# Reading a nanobody interface with an HsdR N-terminal domain

An arginine sits on one loop of this binding site, close to a second loop bearing a leucine, a histidine and an isoleucine. The target is a type I restriction enzyme HsdR N-terminal domain-containing protein from a Saprospiraceae bacterium, and the binder is a nanobody. All structures and outcomes here are computed predictions, untested by experiment.

Target sequence: MNLEKYFTFLKRNEGKIFDPIRKKWFIETKEEIVRQLMLHYLIYELKYGSGRIAVEKRIKLGNTIKRFDIVIYDLHIQPMILIECKSYTLDIKESAIYQIARYNITLKAPYLCITNGLIQNCAYINFTDMKIEKIDSLPYCISG

Starting nanobody: EVQLVESGGGLVQAGGSLRLSCVASGITIKDKLLAWYRQPPGNERDWVATIDSKLTDYADSVKGRFTVSRDNAKNTLYLQMNSLEPEDTATYYCWDFQSDIWGQGTLVTVSS

Co-folded model of the target and the binder:
């Protein structure tokens, strides 16, 4: 996965960056840059329709509320891919994917990813046997 | 404020066709994920069809008979229903994923 090629396509102005999903300008933090790079990758490389993507979505999990960085929904309106974005200055620990997987027990999204923009750790979850399988890439929406 | 208004329901004989409309205001439907649901009498609301910017998908019970589409210029979502069966009798709702707003529904009755 090469997110760097999308950097020049980001809309940036005076310390703010445009989010094409939420249709708003946000403060350009290091994490926000990673999130926007990932959104461009999802839309233009993996070909997901922008309407299937939720950004910083708050979801009720039992008695608590968890905010997820990026959620992609399938056409049956079920969560399909969960993505957590970190600053490009932070390392991604091997254990982080299992921590995300525990939050995902209620949502049951089959694909997980955590990225700092430089590397990504992705997994597929088989909910029949609760196995977590590392994968090299997220699924394409449309072969293009 | 987001509003969705369905229309086009009515009484039709089995084998007939109807075209439902869902007119949106307060949002632009281009590139949005939109869906049709239906609620048969005395039953829960069931998913019927979804459309996003690139793809459509359908419940197995309507696949091949129903077609979802949109007209961006009219800001309107459509459901073309062909080869109607009595089991298709329901109140049909359109739904916008992003706003989580439902229309008020339009009743379709399919007589044998």
């Amino acid at each position: 996965m090469n997110l760097e090629k999308y950097f020049t396509f980001l809309k940036r102005n005076e310390g703010k960056i445009f989010d094409p999903i939420r249709k708003k300008w946000f403060i350009e933090t290091k994490e926000e840059i990673v999130r926007q790079l990932m959104l461009h990758y999802l839309i233009y490389e993996l070909k997901y329709g922008s309407g299937r993507i939720a950004v910083e979505k708050r979801i009720k999990l039992g008695n608590t509320i968890k905010r997820f960085d990026i959620v992609i929904y399938d056409l049956h309106i079920q969560p399909m891919i969960l993505i957590e974005c970190k600053s490009y200055t932070l390392d991604i620990k091997e254990s982080a994917i299992y921590q995300i997987a525990r939050y995902n027990i209620t949502l049951k999204a089959p694909y997980l990813c955590i990225t700092n923009g430089l590397i990504q750790n992705c997994a597929y979850i088989n909910f029949t046997d609760m196995k977590i399988e590392k994968i090299d890439s997220l699924p394409y929406c449309i072969s293009g | 404020e987001v509003q969705l208004v369905e229309s086009g329901g009515g009484l039709v004989q089995a084998g007939g066709s109807l075209r439902l409309s869902c007119v949106a205001s307060g949002i632009t439907i281009k590139d949005k994920l939109l869906a049709w649901y239906r609620q048969p009498p005395g039953n829960e609301r069931d998913w019927v069809a979804t459309i996003d910017s690139k793809l459509t998908d359908y419940a197995d019970s309507v696949k091949g008979r129903f077609t979802v589409s949109r007209d961006n210029a009219k800001n309107t979502l459509y459901l073309q229903m062909n080869s109607l069966e009595p089991e298709d009798t329901a109140t049909y709702y359109c739904w916008d994923f992003q706003s989580d707003i439902w229309g008020q529904g339009t009743l379709v009755t399919v007589s044998s």

Numbering is sequential along each chain, not by an antibody scheme. Edits are always in the binder, and each variant is compared with the reference, the best design so far.

At the start, the binder's CDR1 loop meets target Gly51, Arg52 and Ile77. CDR2 gathers around target Leu75, with its Asp52 forming a salt bridge to target Arg52. CDR3 rests on target Tyr73 and Ile77, and framework Trp47 on target His76.

## CDR3 at target Tyr73

Phe97Leu leaves the modelled interaction essentially unchanged. Phenylalanine lies against target Tyr73 and Ile77; leucine keeps Tyr73 and trades Ile77 for Arg52. Either sizeable hydrophobic side chain seems to serve, and the reference keeps Phe97.

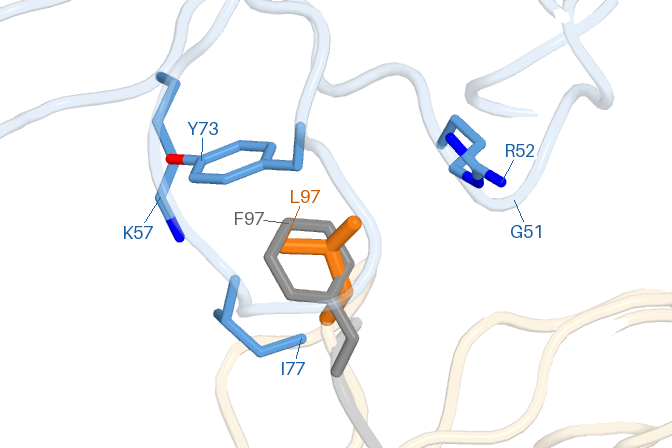
Phe97Leu near target Arg52, Tyr73 and Ile77, with the old side chain gray, the new one orange and target residues blue. The close-ups each come from a single predicted structure, whose polar contacts are dashed; some don't hold up in repeat predictions, and the text doesn't count them.

## CDR2 around target Leu75

Thr50Ser is predicted to stabilize the complex greatly and becomes the reference. Both residues touch target Leu75 and hydrogen-bond to its backbone, so the contacts do not explain the gain. Serine keeps the hydroxyl without threonine's methyl group, which may ease the fit.

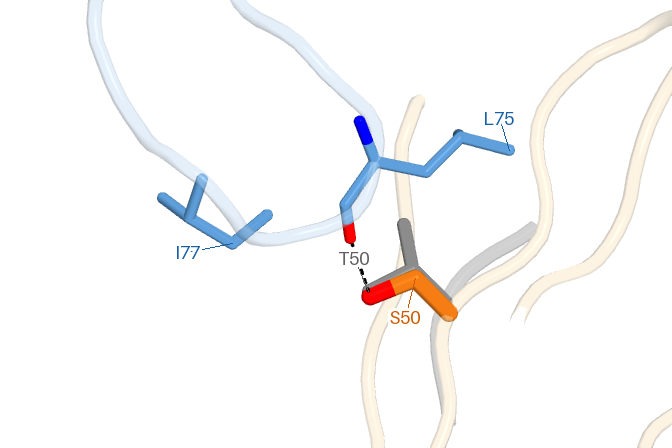
Thr50Ser beside target Leu75 and Ile77.

With Leu55Gly and Asp57Leu together, the modelled interaction gets stronger, and both edits are carried forward. Position 55 gives up its packing on target Leu75 and Ser143, now only grazing Leu75. Leu57 covers target His76 as well as Leu75, plausibly a better match for that greasy side chain than a carboxylate. Binder Gln98 also gains a hydrogen bond to the backbone of target Ser50. Neither edit can be credited alone.

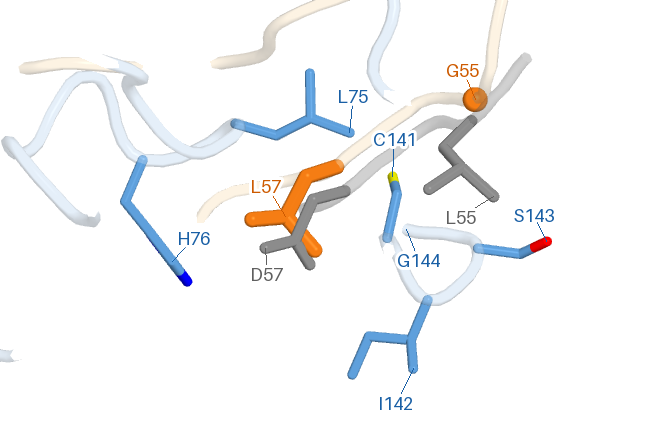
Leu55Gly and Asp57Leu near target Leu75, His76 and Ser143.

Asp52Tyr is predicted to destabilize the complex severely and is discarded. The aspartate touches target Leu75 and pairs with the positive charge of target Arg52. With tyrosine, no reliable binding arrangement emerges, probably because it removes the salt bridge while adding a bulky ring.

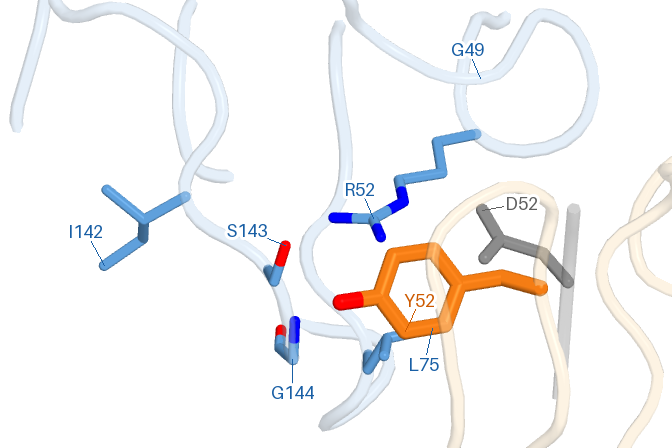
Asp52Tyr laid onto the earlier design's pose, near target Arg52 and Leu75.

The modelled interaction weakens with Ser53Gly, so serine stays. It only brushes target Gly49, and glycine makes no lasting contact. Elsewhere, binder Asp31 and Gln98 lose their hydrogen bonds to the backbone of target Gly51 and Ser50, respectively. A more flexible CDR2 may seat the binder less precisely.

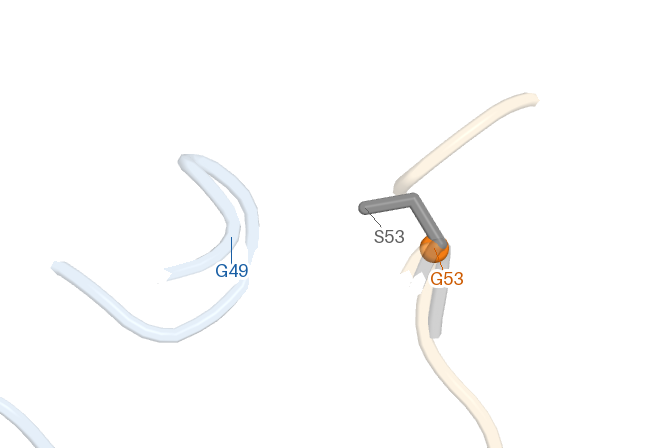
Ser53Gly beside target Gly49.

## CDR2 and CDR3 around the target's arginine loop

Combining Gly55Glu with Phe97Trp makes the modelled interaction much weaker, and neither is kept. Where glycine hardly meets the target, glutamate forms a salt bridge with Arg52, touches Leu75 and Ser143, and hydrogen-bonds to the backbone of Ser143 and Gly144. Tryptophan keeps phenylalanine's current partners, target Arg52, Ala54 and Tyr73, and adds Gly51 and Ile53. However, binder Gln98 loses its hydrogen bonds to the backbone of target Ser50 and Ile53. Added contacts need not improve a design, though either edit could be responsible here.

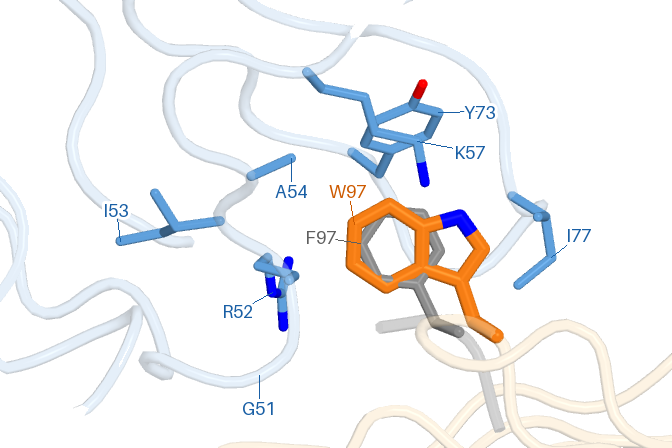
Phe97Trp among target Gly51, Arg52, Ile53, Ala54 and Tyr73.

Phe97Val is predicted to destabilize the complex, and the reference stands. Valine keeps target Tyr73, picks up Ile77 and hydrogen-bonds through its backbone to target Lys57, but leaves Arg52 and Ala54. Since leucine was tolerated earlier, the likely problem is valine's short, branched shape rather than the missing ring.

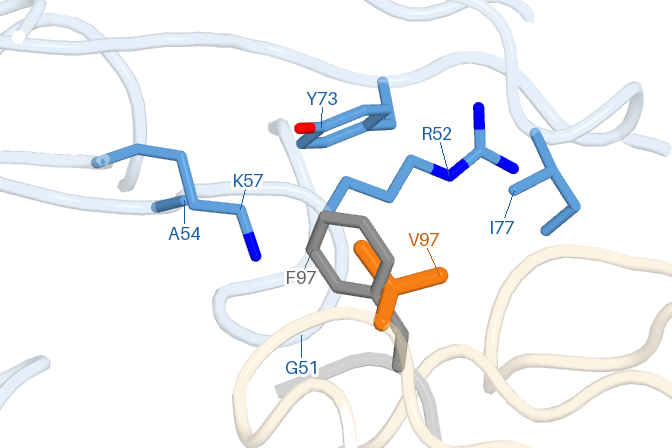
Phe97Val near target Arg52, Ala54, Lys57, Tyr73 and Ile77.

For Lys54Trp in CDR2, the prediction is a far less stable complex, so lysine remains. Lysine rests against target Gly49, whereas tryptophan merely skims Lys47, Gly49, Arg52, Cys141 and Ser143. A rigid indole apparently cannot settle where a slender, flexible chain can.

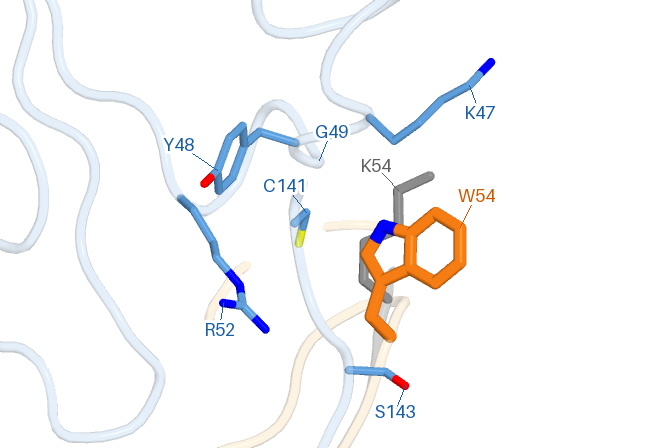
Lys54Trp near target Lys47, Gly49, Arg52, Cys141 and Ser143.

## The CDR2 edge and CDR1, near target Leu75 to Ile77

Thr56Ile and Leu57Gln jointly strengthen the modelled interaction, giving a new reference. Position 56 only grazes target Leu75 and Gly144, before and after. Glutamine preserves leucine's packing on target Leu75 and His76 and adds a hydrogen bond to the backbone of Gly144, while binder Lys54 gains contact with target Tyr48. The new bond is a plausible contributor, but the edits are not separated.

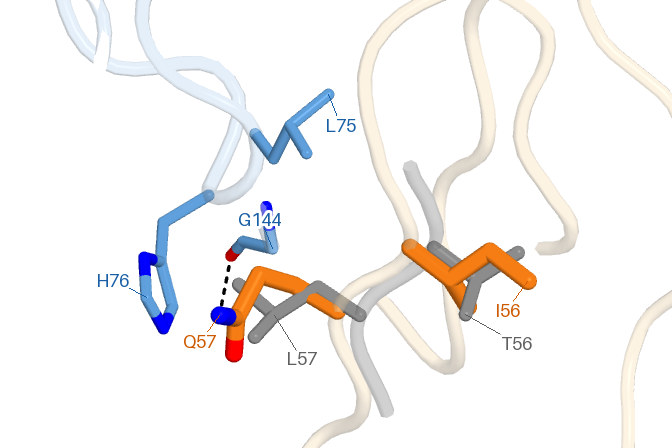
Thr56Ile and Leu57Gln beside target Leu75, His76 and Gly144.

Leu33Tyr in CDR1, paired with Gly55Gln, is predicted to destabilize the complex strongly, and both are dropped. Leucine lies against target Arg52 and Ile77. Tyrosine contacts Gly51, Arg52 and Leu75 and hydrogen-bonds to the backbone of Asp74 and Ile77. Gln55 turns glycine's faint contacts into packing on target Leu75 and Ser143, with a hydrogen bond to the Ile142 backbone. Binder Asp31 loses its backbone bond to target Gly51, suggesting that the added bulk displaces CDR1.

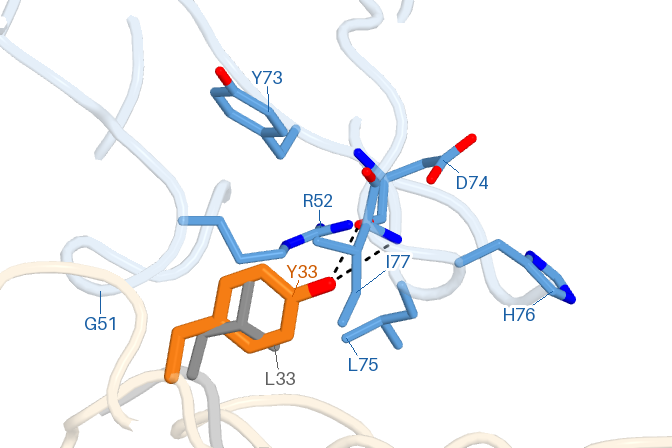
Leu33Tyr among target Gly51, Arg52, Asp74, Leu75 and Ile77.

Gln57Phe weakens the modelled interaction and is not adopted. The ring still covers target Leu75 and His76 but cannot make glutamine's hydrogen bond to Gly144. This supports a role for the polar tip.

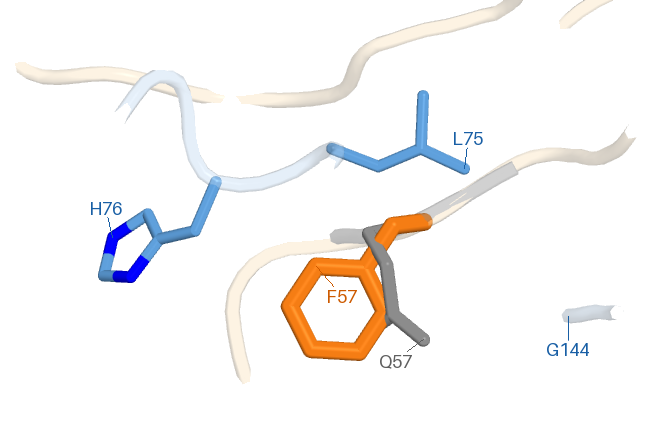
Gln57Phe beside target Leu75, His76 and Gly144.

A much less stable complex is predicted for Leu33Val with Gly55Glu, leaving the reference in place. No dependable pose is found, so new contacts cannot be read. Valine may be too short to span target Arg52 and Ile77 as leucine does, but glutamate at 55 also appeared in an earlier weakened variant.

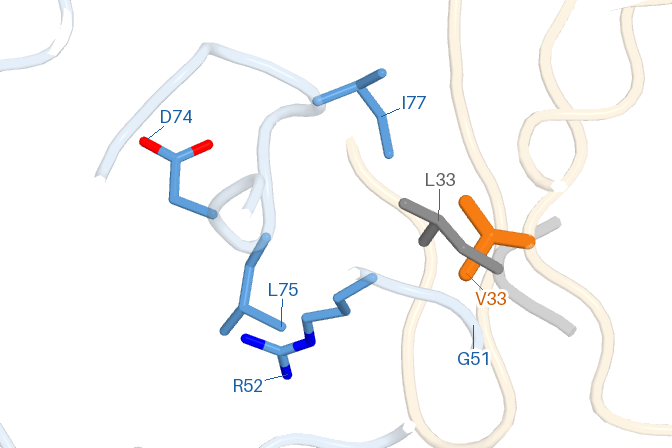
Leu33Val near target Arg52, Leu75 and Ile77.

Leu33Gln with Ile56Leu also weakens the modelled interaction sharply and is set aside. The binder's placement is again uncertain. Ile56 has only glancing contact with the target, so a polar amide replacing leucine against target Ile77 is the likelier cause, although this variant does not isolate it.

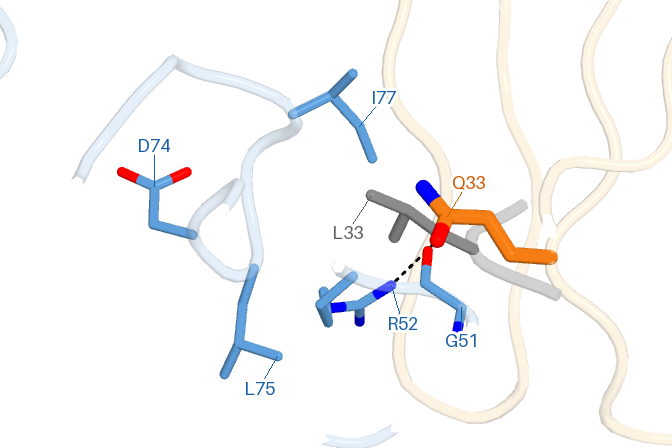
Leu33Gln near target Arg52, Leu75 and Ile77.

## Polar contacts with the target backbone

Together, Gln57Thr and Gln98Met are predicted to destabilize the complex, so both glutamines stay. The shorter threonine keeps target Leu75 but loses His76 and the bond to Gly144. In CDR3, Gln98 hydrogen-bonds to the backbone of target Gly51 and Ile53; methionine instead bonds through its own backbone to target Lys57. Binder Phe97 also leaves target Ala54. Losing either amide could account for the decline.

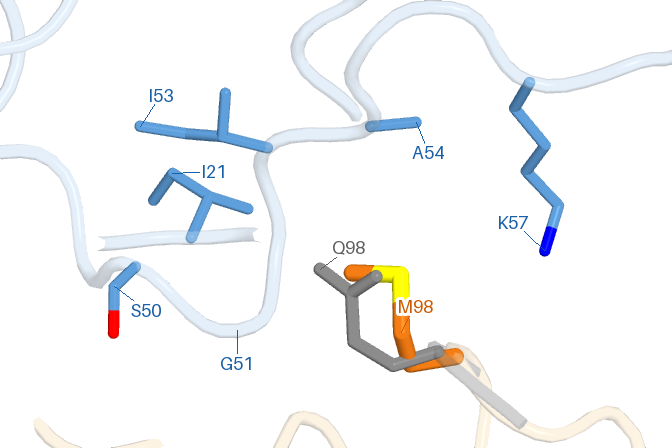
Gln98Met near target Gly51, Ile53, Ala54 and Lys57.

## CDR1 between target Arg52 and Ile77

With Lys32Trp and Leu33Arg, the modelled interaction gets far weaker, and the pair is rejected. Lys32 has only slight contact with target Gly51, and the variant has no trustworthy pose. Arginine at 33 would put positive charge beside target Arg52 and against nonpolar Ile77, though tryptophan's bulk may also matter.

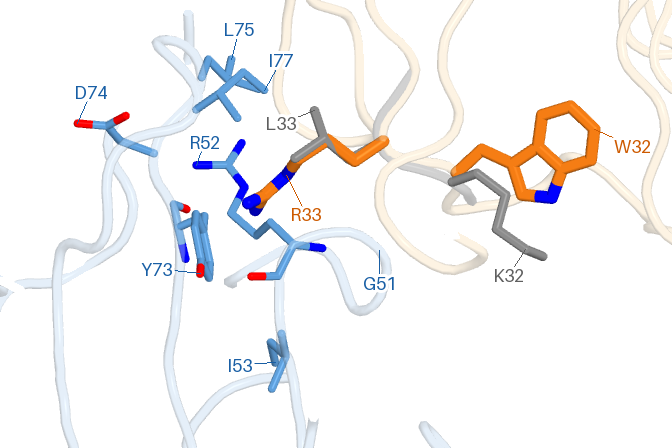
Lys32Trp and Leu33Arg laid onto the earlier design's pose, near target Gly51, Arg52 and Ile77.

Leu33Ala alone is predicted to destabilize the complex greatly, and leucine is retained. No convincing pose remains, presumably because a methyl group cannot fill the space against target Arg52 and Ile77. As a single edit, this is the clearest evidence that Leu33 matters.

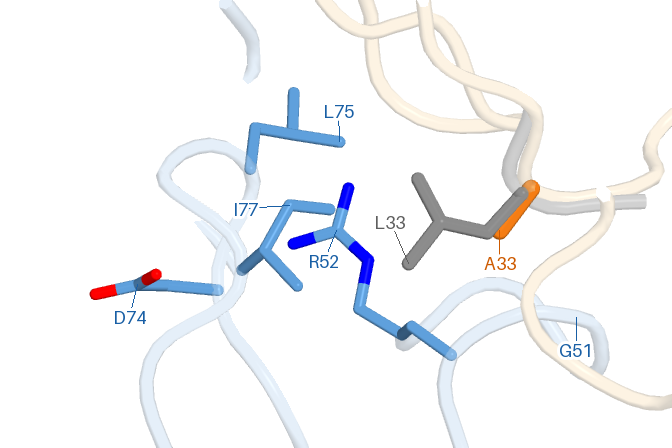
Leu33Ala laid onto the earlier design's pose, near target Arg52 and Ile77.

## The whole interface

The best design carries Thr50Ser, Leu55Gly, Thr56Ile and Asp57Gln, the last by way of leucine. It is predicted to form a much more stable complex than the starting nanobody, with a confidently modelled interface.

Final nanobody: EVQLVESGGGLVQAGGSLRLSCVASGITIKDKLLAWYRQPPGNERDWVASIDSKGIQYADSVKGRFTVSRDNAKNTLYLQMNSLEPEDTATYYCWDFQSDIWGQGTLVTVSS

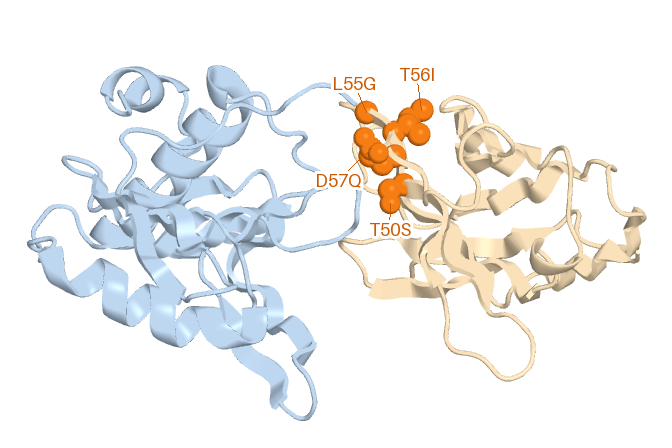
The final complex, with the target pale blue, the binder pale orange and side chains that differ from the start as orange spheres.

The predictions favor a binder that covers the target's hydrophobic side chains and hydrogen-bonds to the backbone around them. Binder Leu33 spans target Arg52 and Ile77, while the unvaried Trp47 and Trp95 cover His76 and Ile77. Position 97 needs a sizeable hydrophobic side chain against target Tyr73: phenylalanine, or possibly leucine.

In CDR2, the preferences are a small hydroxyl at 50 for the target's Leu75 backbone, aspartate at 52 for its Arg52, serine at 53 and flexible lysine at 54. Glutamine at 57 combines packing with a bond to target Gly144. Gly55, Ile56 and Gln98 belong to the favored design, but their individual contributions are unresolved.

The predictions argue against replacing Leu33, placing bulky aromatics at 52 or 54, putting glycine at 53, shortening 97 to valine, or removing the amide at 57. Long polar side chains at 55 are also suspect, even when they add contacts.